Mutating a nanobody against a PadR-family transcription regulator

The surface this nanobody covers combines a helical face, bearing tyrosine, alanine and glutamate side chains, with a neighbouring loop and an arginine-bearing strand. It belongs to a bacterial protein containing the N-terminal domain of the transcription regulator PadR.

Target sequence: MKKADKNLLSGSTTLLVLSLLSSGDKYGYEMIAELEARSDHTFTLKEGTLYPILHTLEKDGAVKSYEKEAPTGRMRKYYRITRKGLRLLDEKKEEWVEFTHTVNAILAGTSPALA

Starting nanobody sequence (VHH, 122 residues): AVQLQASGGGFVQPGGSLRLSCAASGFTFPYFEDNWFRQAPGKEREFVSEIDLLTGSTYYADSVKGRFTISRDNSKNTVYLQMNSLRAEDTATYYCAKLFLDVRRSTTFLYWGQGTQVTVSS

Structure prediction before any mutation:
């Protein structure tokens, strides 16, 4: 099974984490599992990548954490996106759109100067 | 149809061992955790053990830690619970369960298997 190029995907990891949380509160492993499933197993988010991002987002007020019983009854640390986090998500989406537009223009031989 | 079948229960004396297994078939949703639960007569269902499919991490209730071991054979889509040093308080119906992901809704749900009886008595 092919894996996505890590360098190509790494710049968007914060965007992906915020996007996962925008659909509801999740614990860390749940976010890893959902991204694996959504990417049809081409992107594996590692705990060593995920938790530092969550820590930074929490320090910045973009997410909050709390303890809650998972459906299995085990206590887990859940993350919730805040109002500030939702604004950051929108900003990251806009940056991504502009970035991909610029890259596509360069690949097609069209000047990105109009952007 | 989705089927989760737990097996391997029985009668055993204190200090004995049993190995439970749970085979799965018919799933259309991805799942990412395998779990064991138990329910003794007159008590609420309680968590026993979990294995996370993507990381391989395992977790245990304090009451069974050091005595029970969860494992998985991915080629057979089967999860196991090795129960050692069994005690009377381990007497219960044991259930396997899987935590599924509904990707379209970004939600999870727990699906329960049929249980197997474990009785620890002299």
């Amino acid at each position: 099974m092919k894996k996505a190029d890590k360098n190509l995907l790494s710049g968007s990891t914060t965007l992906l984490v915020l996007s996962l949380l925008s659909s509801g509160d999740k614990y860390g492993y749940e976010m890893i599992a959902e991204l694996e499933a959504r990417s049809d197993h081409t992107f594996t988010l590692k705990e060593g990548t995920l938790y530092p991002i969550l820590h930074t987002l929490e320090k910045d007020g973009a997410v909050k954490s709390y303890e809650k019983e998972a459906p299995t009854g085990r206590m887990r640390k859940y993350y919730r996106i805040t109002r500030k986090g939702l604004r950051l998500l929108d900003e990251k989406k806009e940056e991504w759109v502009e970035f991909t537009h610029t890259v596509n223009a360069i690949l097609a031989g069209t000047s990105p100067a109009l952007a | 149809a989705v089927q989760l079948q737990a097996s391997g229960g029985g009668f055993v004396q204190p200090g004995g061992s049993l190995r439970l297994s749970c085979a799965a078939s018919g799933f259309t949703f991805p799942y990412f955790e395998d779990n064991w639960f138990r329910q003794a007569p007159g008590k609420e269902r309680e968590f026993v053990s979990e294995i996370d499919l993507l990381t391989g991490s395992t977790y245990y209730a304090d009451s069974v830690k050091g005595r029970f071991t969860i494992s998985r054979d991915n080629s057979k889509n089967t999860v196991y619970l090795q129960m050692n040093s069994l005690r009377a308080e381990d007497t219960a119906t044991y259930y396997c369960a899987k935590l599924f992901l509904d990707v379209r809704r970004s939600t999870t749900f727990l699906y329960w298997g049929q249980g197997t009886q474990v009785t620890v008595s002299s």

No experiment stands behind the structures or binding outcomes described here; all are computed predictions. Numbering is sequential along each chain and follows no antibody scheme.

At the start, the binder's CDR1 and CDR2 loops gather around target Y29, CDR2 also meets target R74 and R76, and CDR3 reaches from target P71 across to E34 and K26. Every mutation is in the binder, and each mutant is made from and compared with the incumbent, the best design so far.

1. Q: Is Y59K+L101I predicted to improve on the starting design? A: No, it is a large step backward. In the incumbent, binder Y59 rests against target R74 and binder L101 against target E34, whereas the mutant cannot be placed reliably. Lysine may be repelled by the arginine, and isoleucine's branching may fit poorly, but the effects cannot be separated.

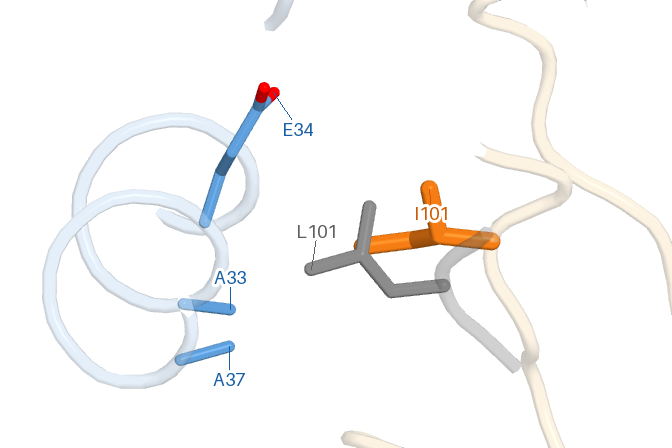
L101I overlaid on the earlier design's pose, with the old side chain gray, the new one orange and target A33, E34 and A37 blue. Dashes in these pictures mark polar contacts in a single prediction; only those that persist from model to model count as bonds in the text.

2. Q: With L53V, is predicted binding tightened or loosened? A: Tightened, by the look of it. This CDR2 residue hydrogen-bonds to target Y29 through its backbone both before and after, so the contacts do not explain why the smaller side chain does better. L53V is carried forward.

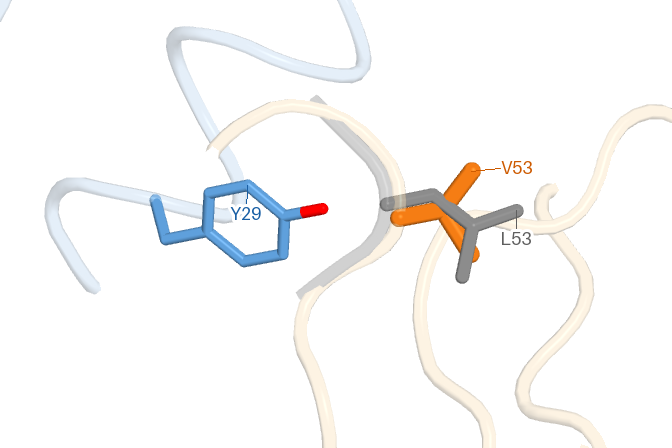
L53V beside target Y29.

3. Q: Suppose I am considering ordering V53N+S106E. Is it expected to bind better or worse than the incumbent? A: Far worse; predicted binding drops sharply, and no dependable bound arrangement emerges. In the incumbent, the backbone of V53 bonds to target Y29, and S106 in CDR3 hydrogen-bonds to target K26 and E34. A glutamate could repel E34, though the polar asparagine may also contribute.

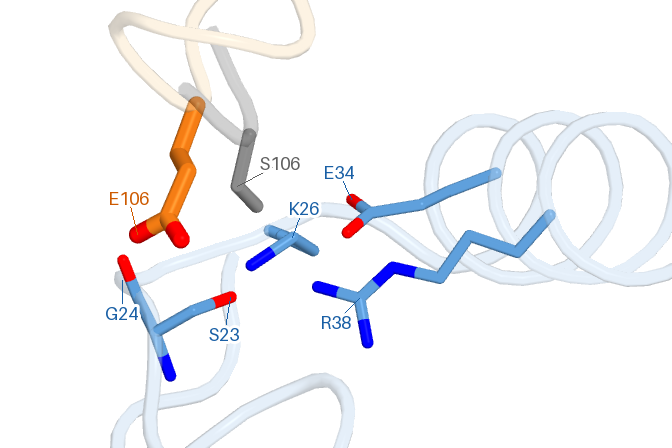
S106E with target S23, K26, E34 and R38.

4. Q: Is F32V predicted to be an improvement? A: No, it is roughly equal. Valine in this CDR1 position keeps the backbone hydrogen bond to target Y29 and the packing against Y29 and A33, suggesting that the aromatic ring is dispensable. Binder N35 gains contact with target T72, and binder E50 with target T72 and R74, without a net benefit. The incumbent keeps F32.

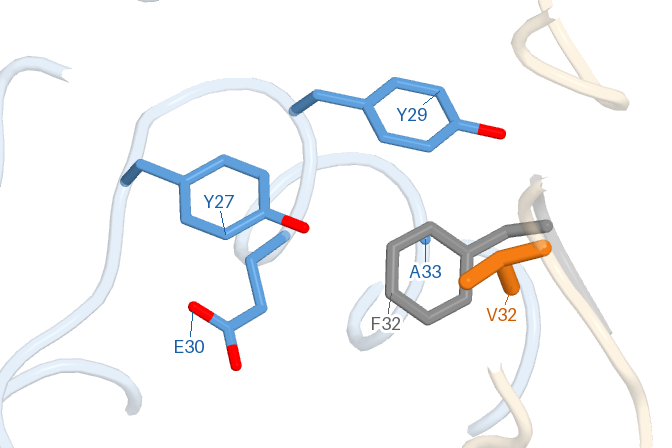
F32V with target Y27, Y29, E30 and A33.

5. Q: Does F32V+S106N tighten or loosen modelled binding? A: It loosens it greatly, leaving the binder's placement uncertain. F32V alone is neutral and keeps its contacts with target Y29 and A33, so suspicion falls on S106N. Asparagine can form hydrogen bonds too, but may be too large to reproduce serine's geometry against target K26 and E34.

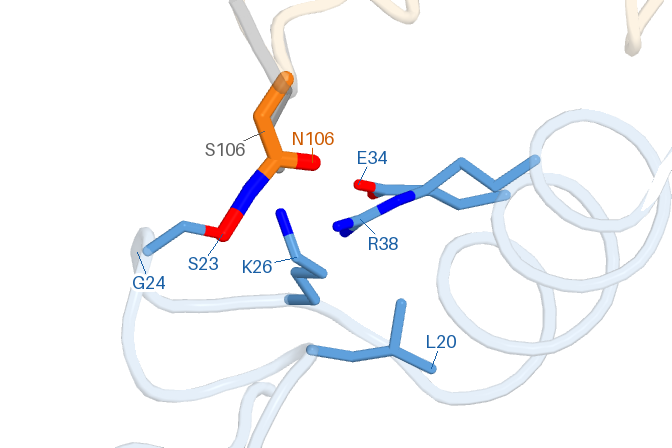
S106N with target L20, S23, K26 and E34.

6. Q: If I order Y59G, should I expect better or worse binding? A: Neither; the prediction is about the same. Glycine gives up this CDR2 position's contact with target R74. Binder T55, S57 and T108 gain contacts with target E47, Y29 and E30 respectively, while CDR1 loses some with target Y27 and Y29. These shifts may offset each other, and Y59 stays.

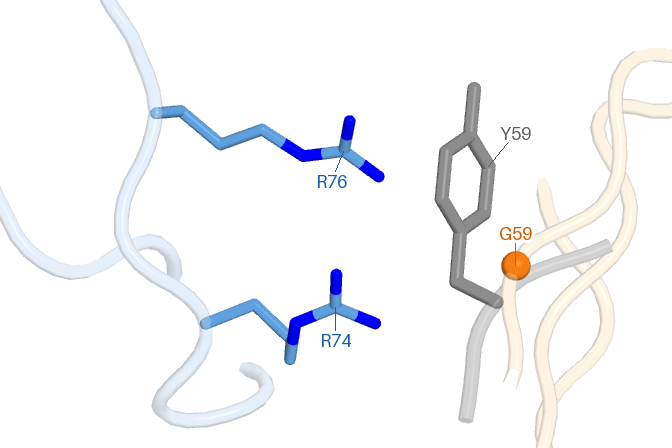
Y59G beside target R74 and R76.

7. Q: Does L54W+L99Y come out ahead of the incumbent in the prediction? A: No, it falls far behind. Binder L54 lies against target Y29, I32, A33 and E36. Tryptophan keeps the backbone bond to Y29 and reaches target H41, but stops packing against Y29 and I32. In CDR3, L99Y trades contact with target P71 for a glancing touch on target Y27. Either ring may be too bulky, and a new hydrogen bond from binder T108 to target E30 does not compensate.

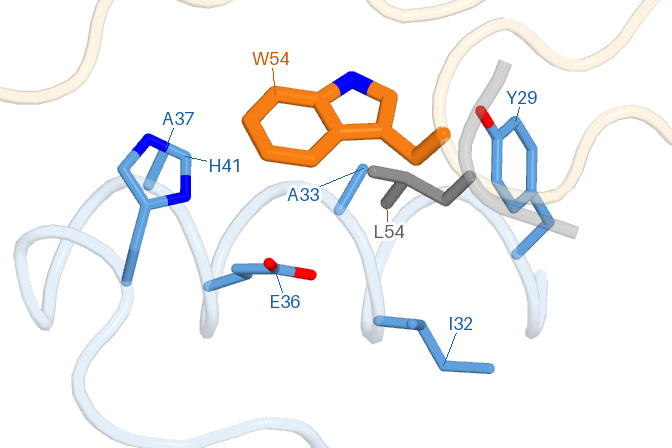
L54W with target Y29, I32, A33, E36 and H41.

8. Q: With Y59E+L101H, is computed binding tighter or looser? A: Much looser, with no trustworthy model of the complex. The original residues lean on target R74 and E34 respectively. Because binder position 59 tolerates glycine, the polar ring replacing L101 is a plausible cause, although glutamate at 59 could do harm of its own.

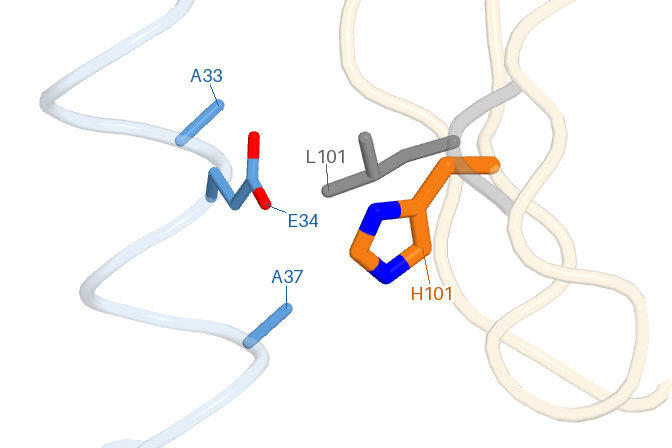
L101H overlaid on the earlier design's pose, with target A33, E34 and A37.

9. Q: I am weighing an order for L101F. Is it predicted to bind better or worse? A: Much worse. Leucine sits against target E34, and with phenylalanine the binder has no well-defined position. This single mutation shows that binder position 101 is sensitive, perhaps because leucine's shape suits the helix surface better than a broad, rigid ring does.

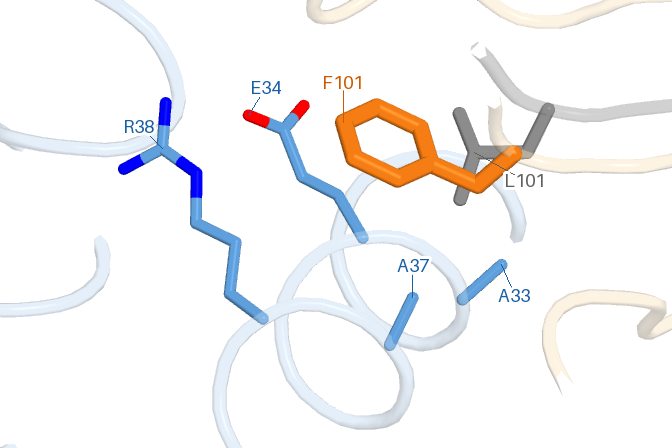
L101F with target A33, E34, A37 and R38.

10. Q: Is F32R a predicted improvement on the incumbent? A: No, it is a large setback. Binder F32 covers target Y29 and A33, and the arginine mutant cannot be positioned with confidence. Since valine is tolerated here, the likely problem is putting a long, charged side chain on a largely nonpolar patch.

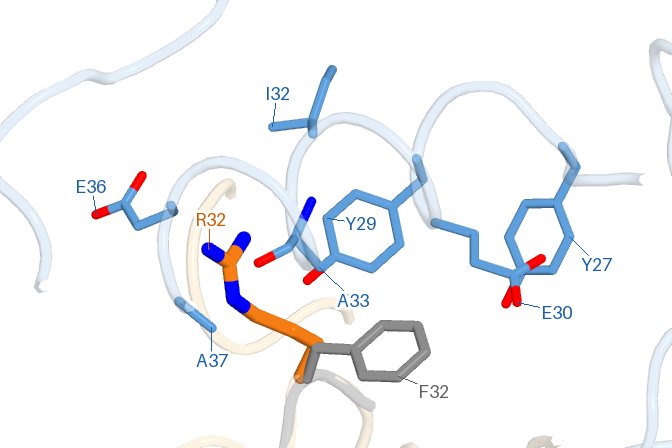
F32R overlaid on the earlier design's pose, with target Y29, E30, A33 and E36.

11. Q: With E50Q, is predicted binding tightened or loosened? A: Seemingly neither. E50 in CDR2 forms salt bridges with target R74 and R76, while glutamine simply rests against R74. The charge pairing may be worth little overall, as can happen when charged groups must shed water to meet. The incumbent keeps E50.

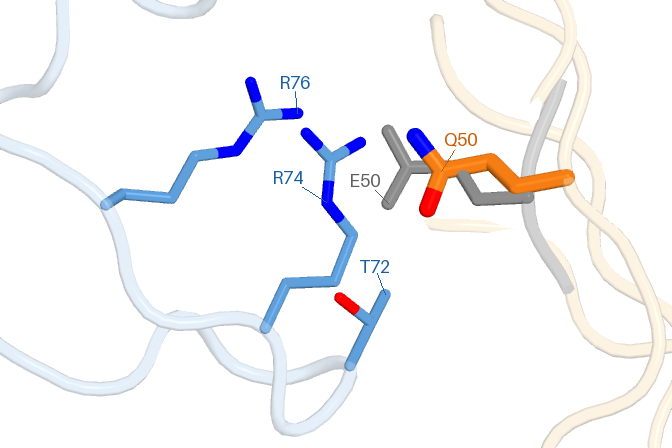
E50Q with target T72, R74 and R76.

12. Q: Before I order E33D+L101F, is it expected to bind better or worse? A: Far worse, and its bound position is unresolved. Binder E33 hydrogen-bonds to target Y27, lies against Y29 and forms a salt bridge with R76. Aspartate might fall short of these partners, but L101F, beside target E34, is already very damaging alone, so E33D cannot be judged.

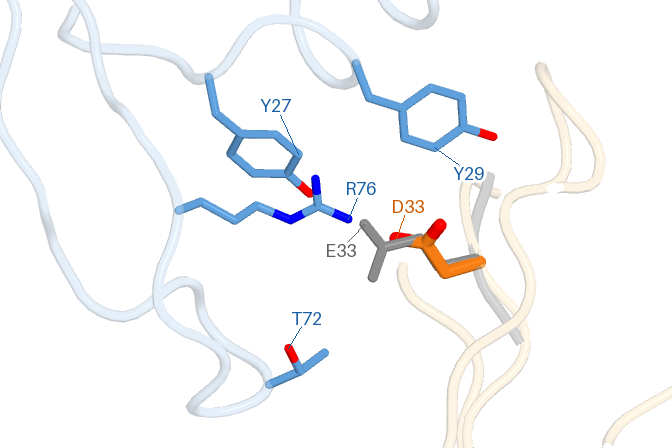
E33D overlaid on the earlier design's pose, with target Y27, Y29, T72 and R76.

13. Q: Is F32I+T108V predicted to improve on the incumbent? A: Yes, it is an improvement. Isoleucine preserves the backbone bond to target Y29 and the packing against Y29 and A33. In CDR3, T108 only grazes target E30 and P71, whereas valine settles against both. Swapping a hydroxyl for a methyl plausibly improves that fit, though neither mutation is tested alone. Both are carried forward, joining L53V.

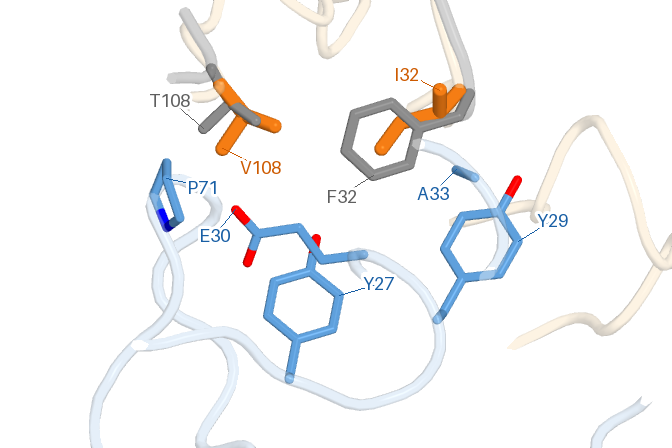
F32I+T108V with target Y29, E30, A33 and P71.

14. Q: Does L54I+Y59V tighten or loosen binding in the model? A: It loosens it severely, and no reliable complex emerges. In the incumbent, L54 contacts target Y29, A33 and E36, and Y59 contacts target R74. Both replacements branch close to the backbone and might disturb CDR2, but the contacts do not reveal which matters or why.

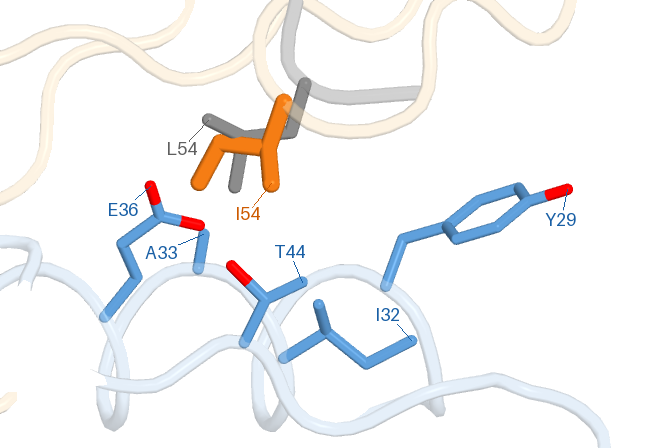
L54I with target Y29, I32, A33 and E36.

15. Q: If I choose L99E+V103R, should I expect better or worse binding? A: Much worse; the prediction cannot settle on a placement. Binder L99 lies against target P71, and binder V103 brushes target E34, A37 and R38. Glutamate is a poor partner for proline's nonpolar ring, and arginine could be repelled by R38, so either new charge may be responsible.

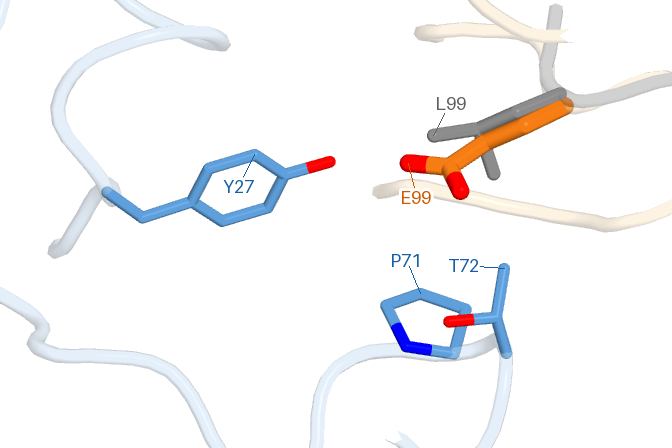
L99E overlaid on the earlier design's pose, with target Y27, P71 and T72.

16. Q: Is D52L+L54V predicted to be an advance on the incumbent? A: Yes, it is a step forward. Leucine at 52 touches target Y29 as aspartate does, and valine at 54 keeps the backbone bond to Y29 and the packing against target Y29, A33 and E36. Binder E50 also gains packing against target R74. A nonpolar neighbour may suit the tyrosine ring better than a carboxylate, but the credit belongs to the pair. Both enter the incumbent.

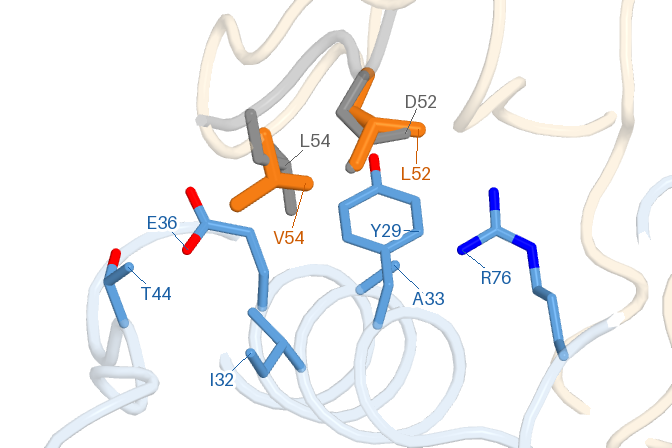
D52L+L54V with target Y29, A33, E36 and R76.

17. Q: With L52P+L110D, is predicted binding tightened or loosened? A: Loosened, by the look of it. Proline still meets target Y29, but in CDR3, where L110 covers target P71 and T72, aspartate reaches only P71. Binder E33 loses its contacts with target Y27 and Y29, although binder V54 gains one with target I32. Proline may shift the nearby loops, or aspartate may be a poor substitute for nonpolar packing. Neither is kept.

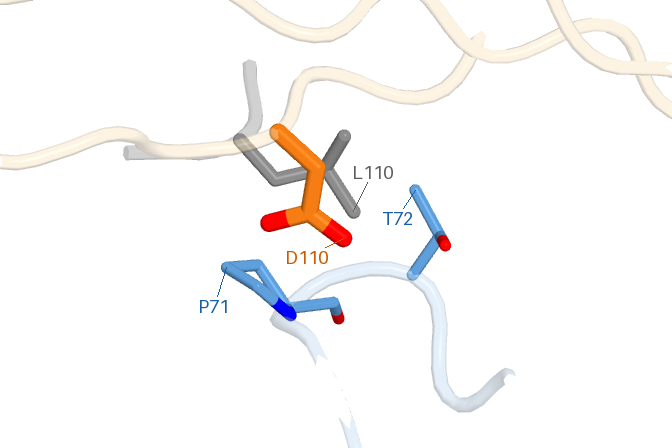
L110D beside target P71 and T72.

18. Q: I am deciding whether to order L101F+S106G. Is it expected to bind better or worse? A: Far worse; predicted binding drops steeply. Here phenylalanine does find a place, against target R38 as well as E34. Glycine replaces serine's hydrogen bonds to target K26 and E34 with a backbone bond to K26 alone. That loss may hurt, but L101F is so unfavorable by itself that the share due to S106G is unknown.

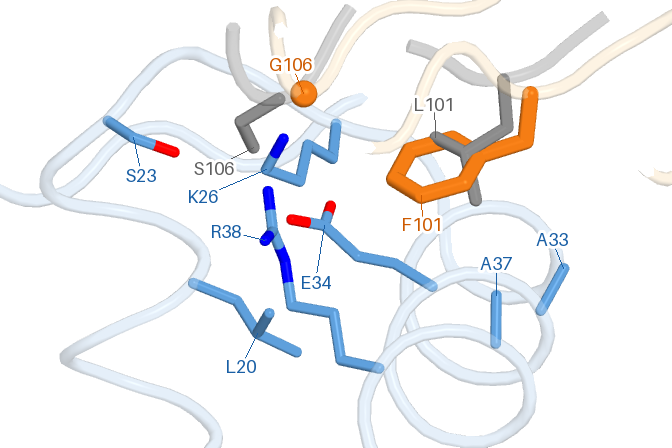
L101F+S106G with target S23, K26, E34, A37 and R38.

The best design overall carries F32I+D52L+L53V+L54V+T108V and is predicted to bind far better than the starting nanobody, with a confidently modelled interface.

Final sequence: AVQLQASGGGFVQPGGSLRLSCAASGFTFPYIEDNWFRQAPGKEREFVSEILVVTGSTYYADSVKGRFTISRDNSKNTVYLQMNSLRAEDTATYYCAKLFLDVRRSTVFLYWGQGTQVTVSS

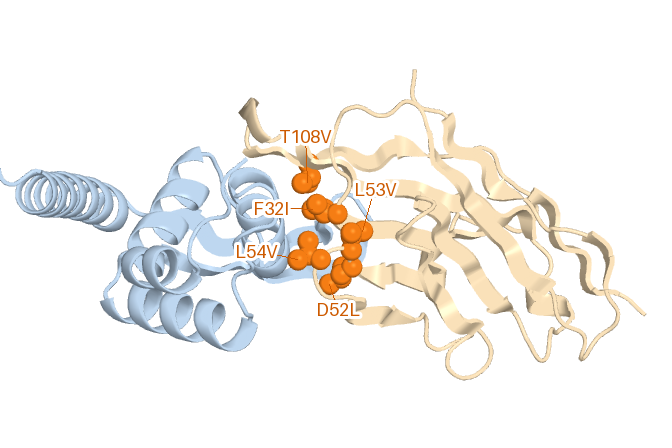
The whole final complex, with the target pale blue, the binder pale orange and the side chains that differ from the start shown as orange spheres.

What does this target want from a binder? Around target Y29 and A33, the predictions favor moderately sized aliphatic side chains: binder I32, L52, V53 and V54, with positions 32, 53 and 54 hydrogen-bonding to Y29 through their backbones. Binder E33 links this patch to target Y27 and R76. Hydrophobicity alone appears insufficient, since mutants with tryptophan or isoleucine at 54 fare badly, though each carries a second mutation.

In CDR3, the predictions favor keeping leucine at 101 against target E34 and a small serine at 106 bonding to target K26 and E34. Nonpolar binder L99, V108 and L110 surround target P71, and binder V103 meets target R38. The region near target R74 looks more forgiving, as the binder can lose either the charge of E50 or the ring of Y59 with little predicted effect.

The clearest things to avoid in the binder are arginine at 32, phenylalanine at 101 and asparagine at 106. On the weaker evidence of paired mutations, the predictions also disfavor the other replacements tried at 101 and 106, proline at 52, and new charges on the nonpolar contact residues of CDR3.